# Refining a nanobody against a Vibrio HD/PDEase protein

The starting design was a 123-residue nanobody seated against a largely helical surface of an HD/PDEase domain-containing protein from Vibrio. All structures and binding effects were computed, not measured.

Target sequence: MNNELEIKLESIAAQSMKKSDPSHDMMHVNRVVKNCKYLSRFYQNVDMDVLITAAYLHDVISYPKNSDENKDASRHAAEYASQLIREIPDFQEEKVNQLKHVIQAHSYSSQIEAMSIEAQILQDADRLDALGAIGIARCFIVGGKFASSISHPSEPNPTVHQRPLDDKNYIVDHFYKKLLKLEQKLNTEAAKEIARARVLFMQDFLTHLYEEMAI

Starting nanobody: QVQLQESGGGLVQAGSSLRLACAATGSTFSRYIMGWYRQAPGKQRGMVAIISEYGFTNYADSVKGRFTISRDNAKNTVYLQMNSLKPEDTATYYCHADRDGYGYGGAGFEDYWGQGTQVTVSS

Backbone model:
Amino acid sequence: MNNELEIKLESIAAQSMKKSDPSHDMMHVNRVVKNCKYLSRFYQNVDMDVLITAAYLHDVISYPKNSDENKDASRHAAEYASQLIREIPDFQEEKVNQLKHVIQAHSYSSQIEAMSIEAQILQDADRLDALGAIGIARCFIVGGKFASSISHPSEPNPTVHQRPLDDKNYIVDHFYKKLLKLEQKLNTEAAKEIARARVLFMQDFLTHLYEEMAI
Amino acid sequence: QVQLQESGGGLVQAGSSLRLACAATGSTFSRYIMGWYRQAPGKQRGMVAIISEYGFTNYADSVKGRFTISRDNAKNTVYLQMNSLKPEDTATYYCHADRDGYGYGGAGFEDYWGQGTQVTVSS
């Protein structure tokens, strides 16, 4: 990946995301790019043009988390990314189908198996951004936008009596429903080690949270 | 700041083994991707082996199976065990600390390099 292509890709991604909250969206994109670059160093034959292009463009189409359209987001992002990249002569045209697969496969809702090392790395890089301190912060930002409560009013820790999880209304429940399980779903061993450390931090956060709630 | 000091280079015959060591001082060693790079006369400096802060490794194809990188975070030291040495392994070997490890990146971060140690393999 050359610096000129990467600068163009960052600019294209930022421009495409202006209507929502491009500083927050681009901050996520830049962290995912950084994670992809880190993970790629430990695996052979990674096509960095495909991987880093996919990382910059993977969120160019996004829908609200609770919308029905969100299941199509990765497919639409892959199609839109293929249009954007055709206007960049630096990107090799023969790699466009590979790029589309990597973007399309990165999301859970696509149900497309990540068959290439690039797709596996991007999936892991994106999931890592949901974990650790940044994952906690992002989880509460999203909950605040939907007027979710921090936790259930009388059973903040859902595991004590095994109550049904409701992560629409209770932010803490999202940890147990999804976030704390992400480590087991990663593709690469390098990403699993990072995720383990991040999950341990999140569990420690919850322990302190419950102590402050006097439960 | 990190200061890196290599040792263990020398002149050996083909088929021999050497162990390089790189001692790091002046900063938190455990947060860096550590590596060995080499440069033969008239050639560009190239990666030989890297090791993450978590112990994951990658090697140049030319040394895979013959060289092993390891680290000891308690001693702030990274090692390169070089077995079955060939004349084409002749180079100056440099220790490298990469601040673009986990949690670092972007403009303004510095890589740190050692002074280099010579390895010469005679046929």
């Amino acid at each position: 990946m050359n610096n000129e292509l990467e600068i163009k890709l960052e600019s294209i991604a930022a421009q495409s995301m202006k209507k929502s909250d491009p500083s927050h969206d681009m901050m996520h994109v830049n962290r995912v790019v950084k994670n992809c670059k880190y993970l790629s160093r430990f695996y052979q034959n990674v096509d960095m043009d495909v991987l880093i292009t996919a990382a910059y463009l993977h969120d160019v189409i996004s829908y609200p988390k609770n919308s029905d359209e969100n299941k199509d987001a990765s497919r639409h992002a892959a199609e839109y990314a293929s249009q954007l990249i055709r206007e960049i002569p630096d990107f090799q045209e023969e790699k466009v189908n590979q790029l589309k697969h990597v973007i399309q496969a990165h999301s859970y809702s696509s149900q497309i198996e990540a068959m290439s090392i690039e797709a596996q790395i991007l999936q892991d890089a994106d999931r890592l951004d949901a974990l650790g301190a940044i994952g906690i912060a992002r989880c509460f930002i999203v909950g605040g936008k939907f007027a979710s409560s921090i936790s259930h009013p009388s059973e903040p820790n859902p595991t004590v009596h095994q109550r049904p999880l409701d992560d629409k209304n209770y932010i803490v429940d999202h940890f147990y429903k999804k976030l704390l399980k992400l480590e087991q779903k990663l593709n690469t061993e390098a990403a699993k080690e990072i995720a383990r450390a991040r999950v341990l931090f999140m569990q420690d956060f919850l322990t302190h949270l419950y102590e402050e709630m006097a439960i | 700041q990190v200061q890196l000091q290599e040792s263990g280079g020398g002149l050996v015959q083909a088929g021999s083994s050497l162990r390089l060591a790189c001692a790091a001082t002046g900063s938190t060693f455990s947060r860096y991707i550590m590596g060995w790079y080499r440069q033969a006369p008239g050639k560009q400096r190239g990666m030989v082996a890297i090791i993450s802060e978590y112990g994951f490794t990658n090697y140049a194809d030319s040394v895979k199976g013959r060289f092993t990188i390891s680290r000891d975070n308690a001693k702030n030291t990274v090692y390169l065990q070089m077995n079955s040495l060939k004349p084409e392994d002749t180079a100056t070997y440099y220790c490298h600390a990469d601040r673009d490890g986990y949690g670092y990146g972007g403009a303004g971060f510095e890589d740190y390099w050692g002074q280099g140690t010579q390895v010469t393999v005679s046929s």

Numbering is sequential along each chain, and every change refers to the binder.

Binder Ile33 in CDR1 rested against target Tyr38, Arg41 and Phe42. In CDR2, binder Ile50, Ser52, Phe56 and Asn58 surrounded the same phenylalanine, with Asn58 also hydrogen-bonding to the target's Gln44 and Arg41 backbone. Binder Glu53 hydrogen-bonded to target Tyr38. In CDR3, binder Asp98 formed a salt bridge with target Arg41, while binder Tyr102 lay against target Tyr38, Ile194 and Arg198.

## Trial 1

With p.Ile33Val/p.Tyr54Gly/p.Asp100Tyr, predicted binding was stronger, and this design became the current lead. Binder Asp100 had only grazed target Tyr38. Its replacement packed against target Tyr38 and Ile194 and hydrogen-bonded to Asn35 and Arg198, suggesting that a ring with a polar tip suited this mixed surface.

The pose shifted, and binder Ser52 and the Gly54 backbone gained hydrogen bonds to target Glu193, perhaps helped by removing the bulky, scarcely engaged Tyr54. Binder Val33 no longer reached target Arg41, and binder Glu53 left target Tyr38. No single change could be credited.

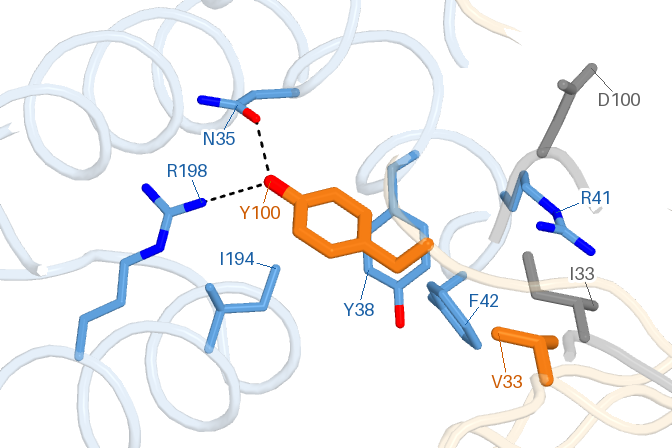
Changes p.Ile33Val/p.Asp100Tyr (old side chains gray, new ones orange) beside target Asn35, Tyr38, Phe42 and Arg198 (blue). The close-ups each come from a single predicted structure, whose polar contacts are dashed; the text counts only contacts that most of the models share.

## Trial 2

The changes p.Ile50Met/p.Phe56Asn/p.Asn58Lys made predicted binding far weaker, and the current lead stayed. All three original residues had touched target Phe42. No reliable pose emerged, but lost hydrophobic cover and disrupted Asn58 hydrogen bonds were plausible causes.

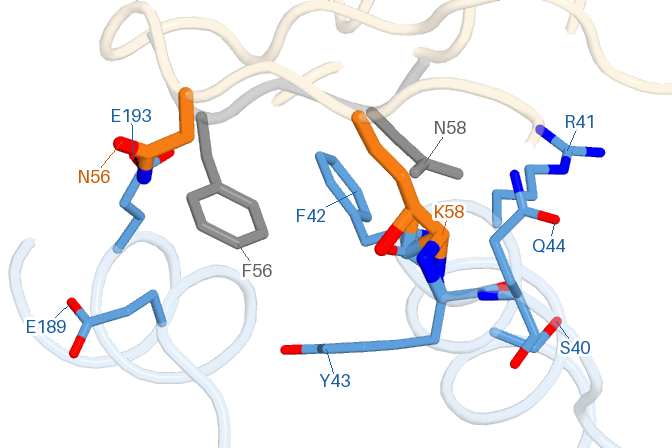
Changes p.Phe56Asn/p.Asn58Lys near target Arg41, Phe42 and Gln44.

## Trial 3

By the score, p.Val33Lys/p.Ile50Leu/p.Tyr104Gly was far inferior and was discarded. Its placement was uncertain. Binder Val33 had nestled against target Tyr38 and Phe42, where a long, charged lysine might fit poorly. Leucine also reshaped binder position 50, whereas Tyr104 had merely brushed target Lys34.

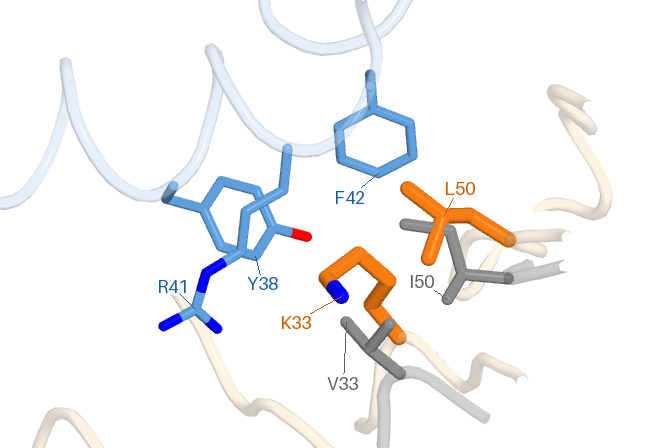
Changes p.Val33Lys/p.Ile50Leu beside target Tyr38, Arg41 and Phe42.

## Trial 4

Introducing p.Phe56Leu/p.Gly105Pro/p.Phe109Tyr gave stronger predicted binding, and all three changes were carried forward. Binder Leu56 kept the contacts with target Phe42, Glu189 and Ala190 but not Tyr43, so an aromatic ring appeared unnecessary. Binder positions 105 and 109 made no steady contact before or after. The contacts did not explain the gain.

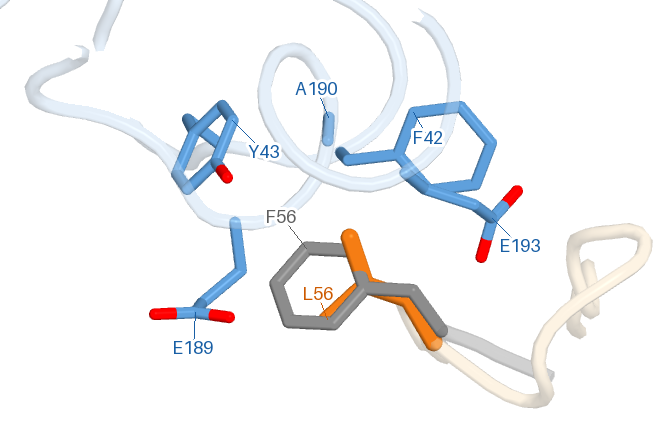
Change p.Phe56Leu among target Phe42, Tyr43, Glu189 and Ala190.

## Trial 5

The variant p.Arg31Leu/p.Glu53Pro/p.Pro105Gln was superior by the score and became the current lead. Proline at binder position 53 removed a negative charge near target Glu193 and lightly touched target Tyr38. Binder Tyr100 gained packing against target Lys34, while binder positions 31 and 105 remained without steady contacts. Reduced repulsion or a stiffer loop may have helped.

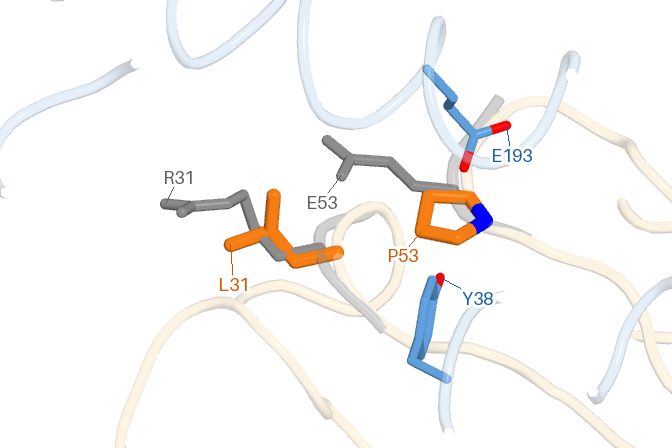
Changes p.Arg31Leu/p.Glu53Pro with target Tyr38 and Glu193.

## Trial 6

After p.Val33Lys/p.Leu56His/p.Tyr102Trp, predicted binding was far weaker, so none was kept. Without a dependable pose, the cause remained open. Lysine and histidine replaced two hydrophobic partners of target Phe42, and tryptophan added bulk where binder Tyr102 had met target Ile194.

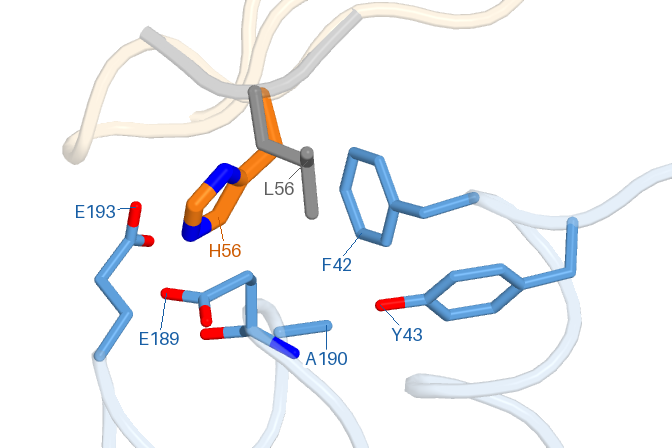
Change p.Leu56His, overlaid on the earlier pose, near target Phe42, Glu189 and Ala190.

## Trial 7

The combination p.Ser52Leu/p.Asn58Phe/p.Tyr59Ala proved far inferior by the score and was dropped. It could not be placed reliably. Leucine and phenylalanine lacked the polar groups with which binder Ser52 and Asn58 could hydrogen-bond to target Glu193 and Gln44. Binder Tyr59 had bonded to target Gln44 through its backbone, making that change harder to judge.

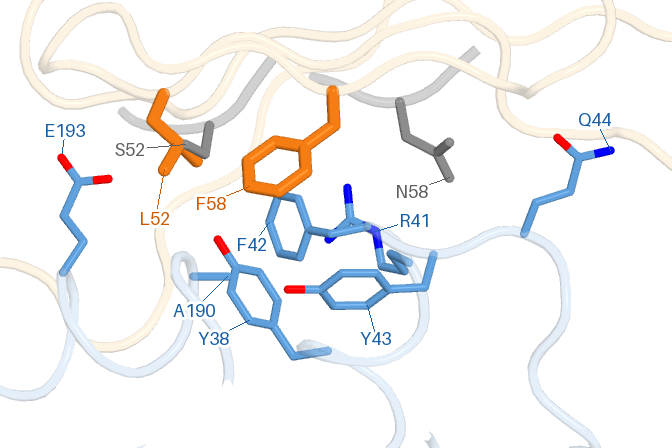
Changes p.Ser52Leu/p.Asn58Phe around target Phe42, Gln44 and Glu193.

## Trial 8

For p.Pro53Asp/p.Leu56Ile/p.Asp98Leu, predicted binding was much weaker, leaving the current lead in place. In a shifted pose, binder Leu98 touched target Tyr38 and Arg41 but could not form the salt bridge. Binder Asp53 sat near the like-charged target Glu193, and binder Ile56 lost target Phe42. Each could have contributed.

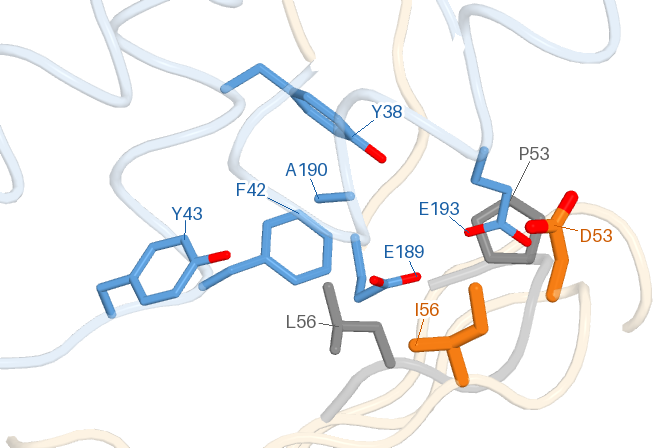
Changes p.Pro53Asp/p.Leu56Ile near target Phe42, Glu189 and Glu193.

## Trial 9

The changes p.Val33Ile/p.Pro53Glu/p.Tyr100Asp, all returns to starting residues, were far inferior by the score and were not retained. Binder Asp100 traded packing against target Lys34 and Tyr38 for a salt bridge to Arg41. Binder Ile33 touched target Arg41 instead of Phe42, and binder Glu53 brought negative charge back near target Glu193. The extra salt bridge apparently could not compensate.

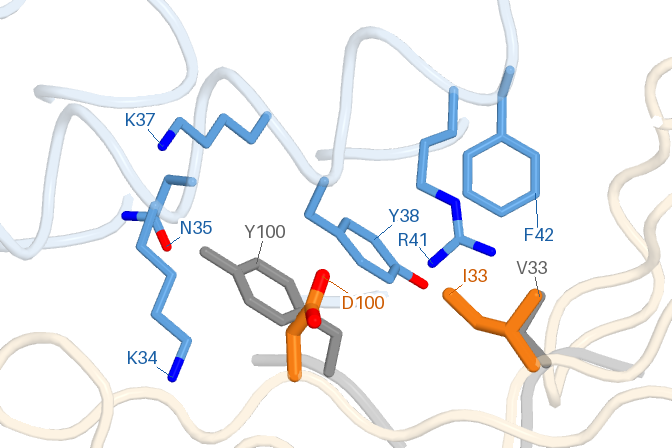
Changes p.Val33Ile/p.Tyr100Asp beside target Lys34, Tyr38, Arg41 and Phe42.

## Trial 10

With p.Val33Ala/p.Gln105Pro/p.Glu110Gln, predicted binding was weaker, and the current lead held. Binder Ala33 still touched target Tyr38 but fell short of Phe42. The other two positions had no steady contacts, making lost packing the likeliest explanation, though it was not isolated.

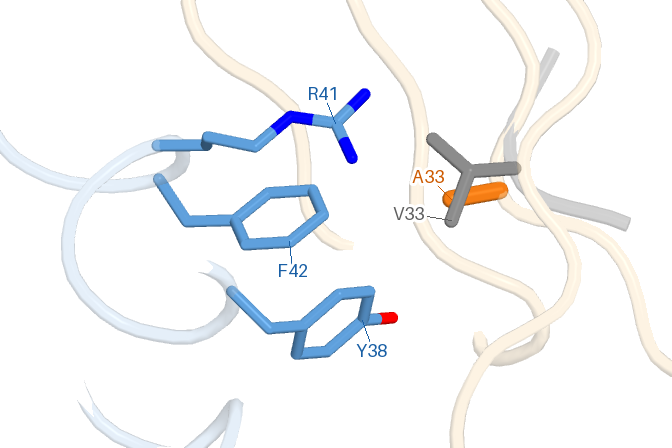
Change p.Val33Ala next to target Tyr38, Arg41 and Phe42.

## Trial 11

Applying p.Val33Gln/p.Ile50Ser/p.Tyr100Asp produced far weaker predicted binding, and the variant was set aside. No trustworthy pose was found. Three residues that had packed around target Tyr38 and Phe42 became polar or charged, probably a poor match for those rings.

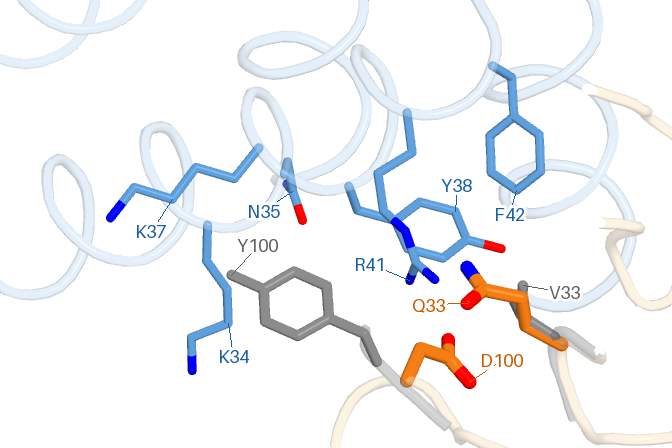
Changes p.Val33Gln/p.Tyr100Asp, overlaid on the earlier pose, with target Lys34, Tyr38 and Phe42.

## Trial 12

The design with p.Val33Ile/p.Tyr100Asp/p.Gln105Gly was inferior by the score and went no further. Binder Ile33 kept both aromatic contacts and added target Arg41, but binder Asp100 lost the tyrosine's hold on target Lys34 and Tyr38. Binder position 105 stayed unengaged. The milder loss than in trial 9 was consistent with a benefit from keeping binder Pro53.

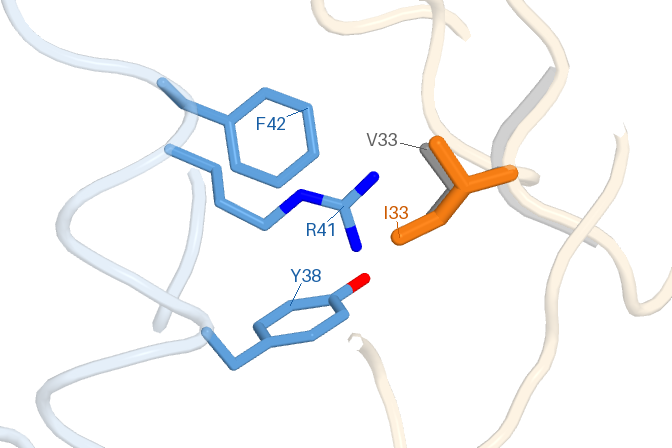
Change p.Val33Ile beside target Tyr38, Arg41 and Phe42.

## Trial 13

Following p.Val33Ile/p.Pro53Glu/p.Asn58Gly, predicted binding was far weaker, and the current lead remained. Binder Gly58 lost the asparagine's hydrogen bonds, Ile33 lost target Phe42, and binder Glu53 grazed target Glu193. The binder's Asp98 salt bridge also vanished. New contacts from binder Met47 and Tyr100 apparently did not offset these losses.

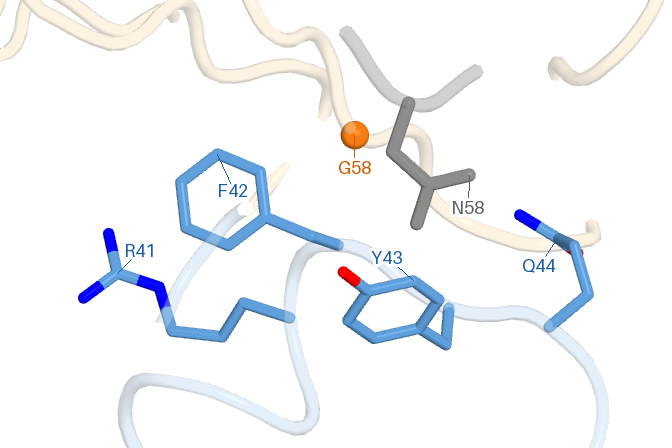
Change p.Asn58Gly near target Arg41, Phe42 and Gln44.

## Trial 14

By the score, p.Val33Ile/p.Leu56Tyr/p.Gln105Arg was far inferior, and it was not adopted. Binder Tyr56 added target Tyr43, and the previously unengaged binder position 105 formed a salt bridge with target Glu10. However, binder Ile33 lost target Phe42, and binder Tyr100 lost target Lys34. This mixed picture did not explain so large a drop.

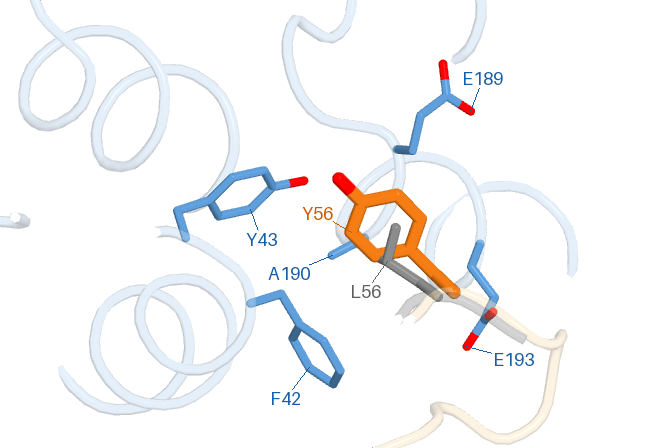
Change p.Leu56Tyr among target Phe42, Tyr43, Glu189 and Ala190.

## Trial 15

The set p.Ser52Tyr/p.Leu56Ser/p.Tyr100Asn left predicted binding much weaker and was rejected. Its pose was unresolved. Tyrosine may have crowded the space binder Ser52 had occupied beside target Phe42 and Glu193, while the other changes removed packing surface.

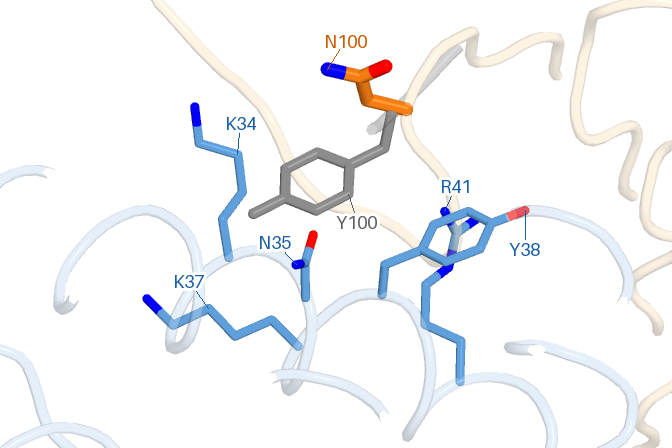
Change p.Tyr100Asn, overlaid on the earlier pose, near target Lys34, Asn35 and Tyr38.

## The final design

The best design came from trial 5 and combined the changes of trials 1, 4 and 5: p.Arg31Leu/p.Ile33Val/p.Glu53Pro/p.Tyr54Gly/p.Phe56Leu/p.Asp100Tyr/p.Gly105Gln/p.Phe109Tyr. Its predicted binding was far stronger than the starting design's, and its interface was modelled with confidence.

Final nanobody: QVQLQESGGGLVQAGSSLRLACAATGSTFSLYVMGWYRQAPGKQRGMVAIISPGGLTNYADSVKGRFTISRDNAKNTVYLQMNSLKPEDTATYYCHADRYGYGYQGAGYEDYWGQGTQVTVSS

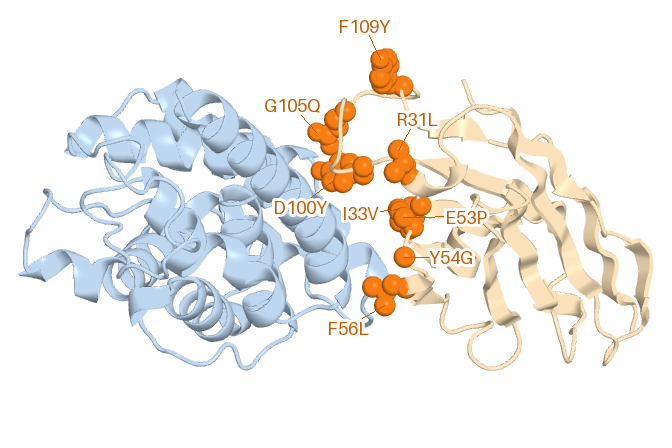
The final complex, with the target pale blue, the binder pale orange and side chains differing from the start as orange spheres.

## What this target wants from a binder

Because changes came in groups, preferences at single positions remain inferences. The predictions favored hydrophobic cover of target Tyr38 and Phe42, supplied by the binder's medium-sized aliphatic Val33, Ile50 and Leu56 and aromatic Tyr100, with binder Tyr102 against target Ile194.

Around that core they favored compact polar partners: binder Ser52 and the Gly54 backbone for target Glu193, binder Asn58 and the Tyr59 backbone for target Gln44, and binder Asp98 for target Arg41.

On the binder, the predictions argued against an acid at 53, strongly polar or undersized residues at 33, 50, 56 and 100, bulk at 52, and loss of the polar groups at 58 and 98. Added salt bridges did not rescue designs that gave up packing on the target's aromatic patch.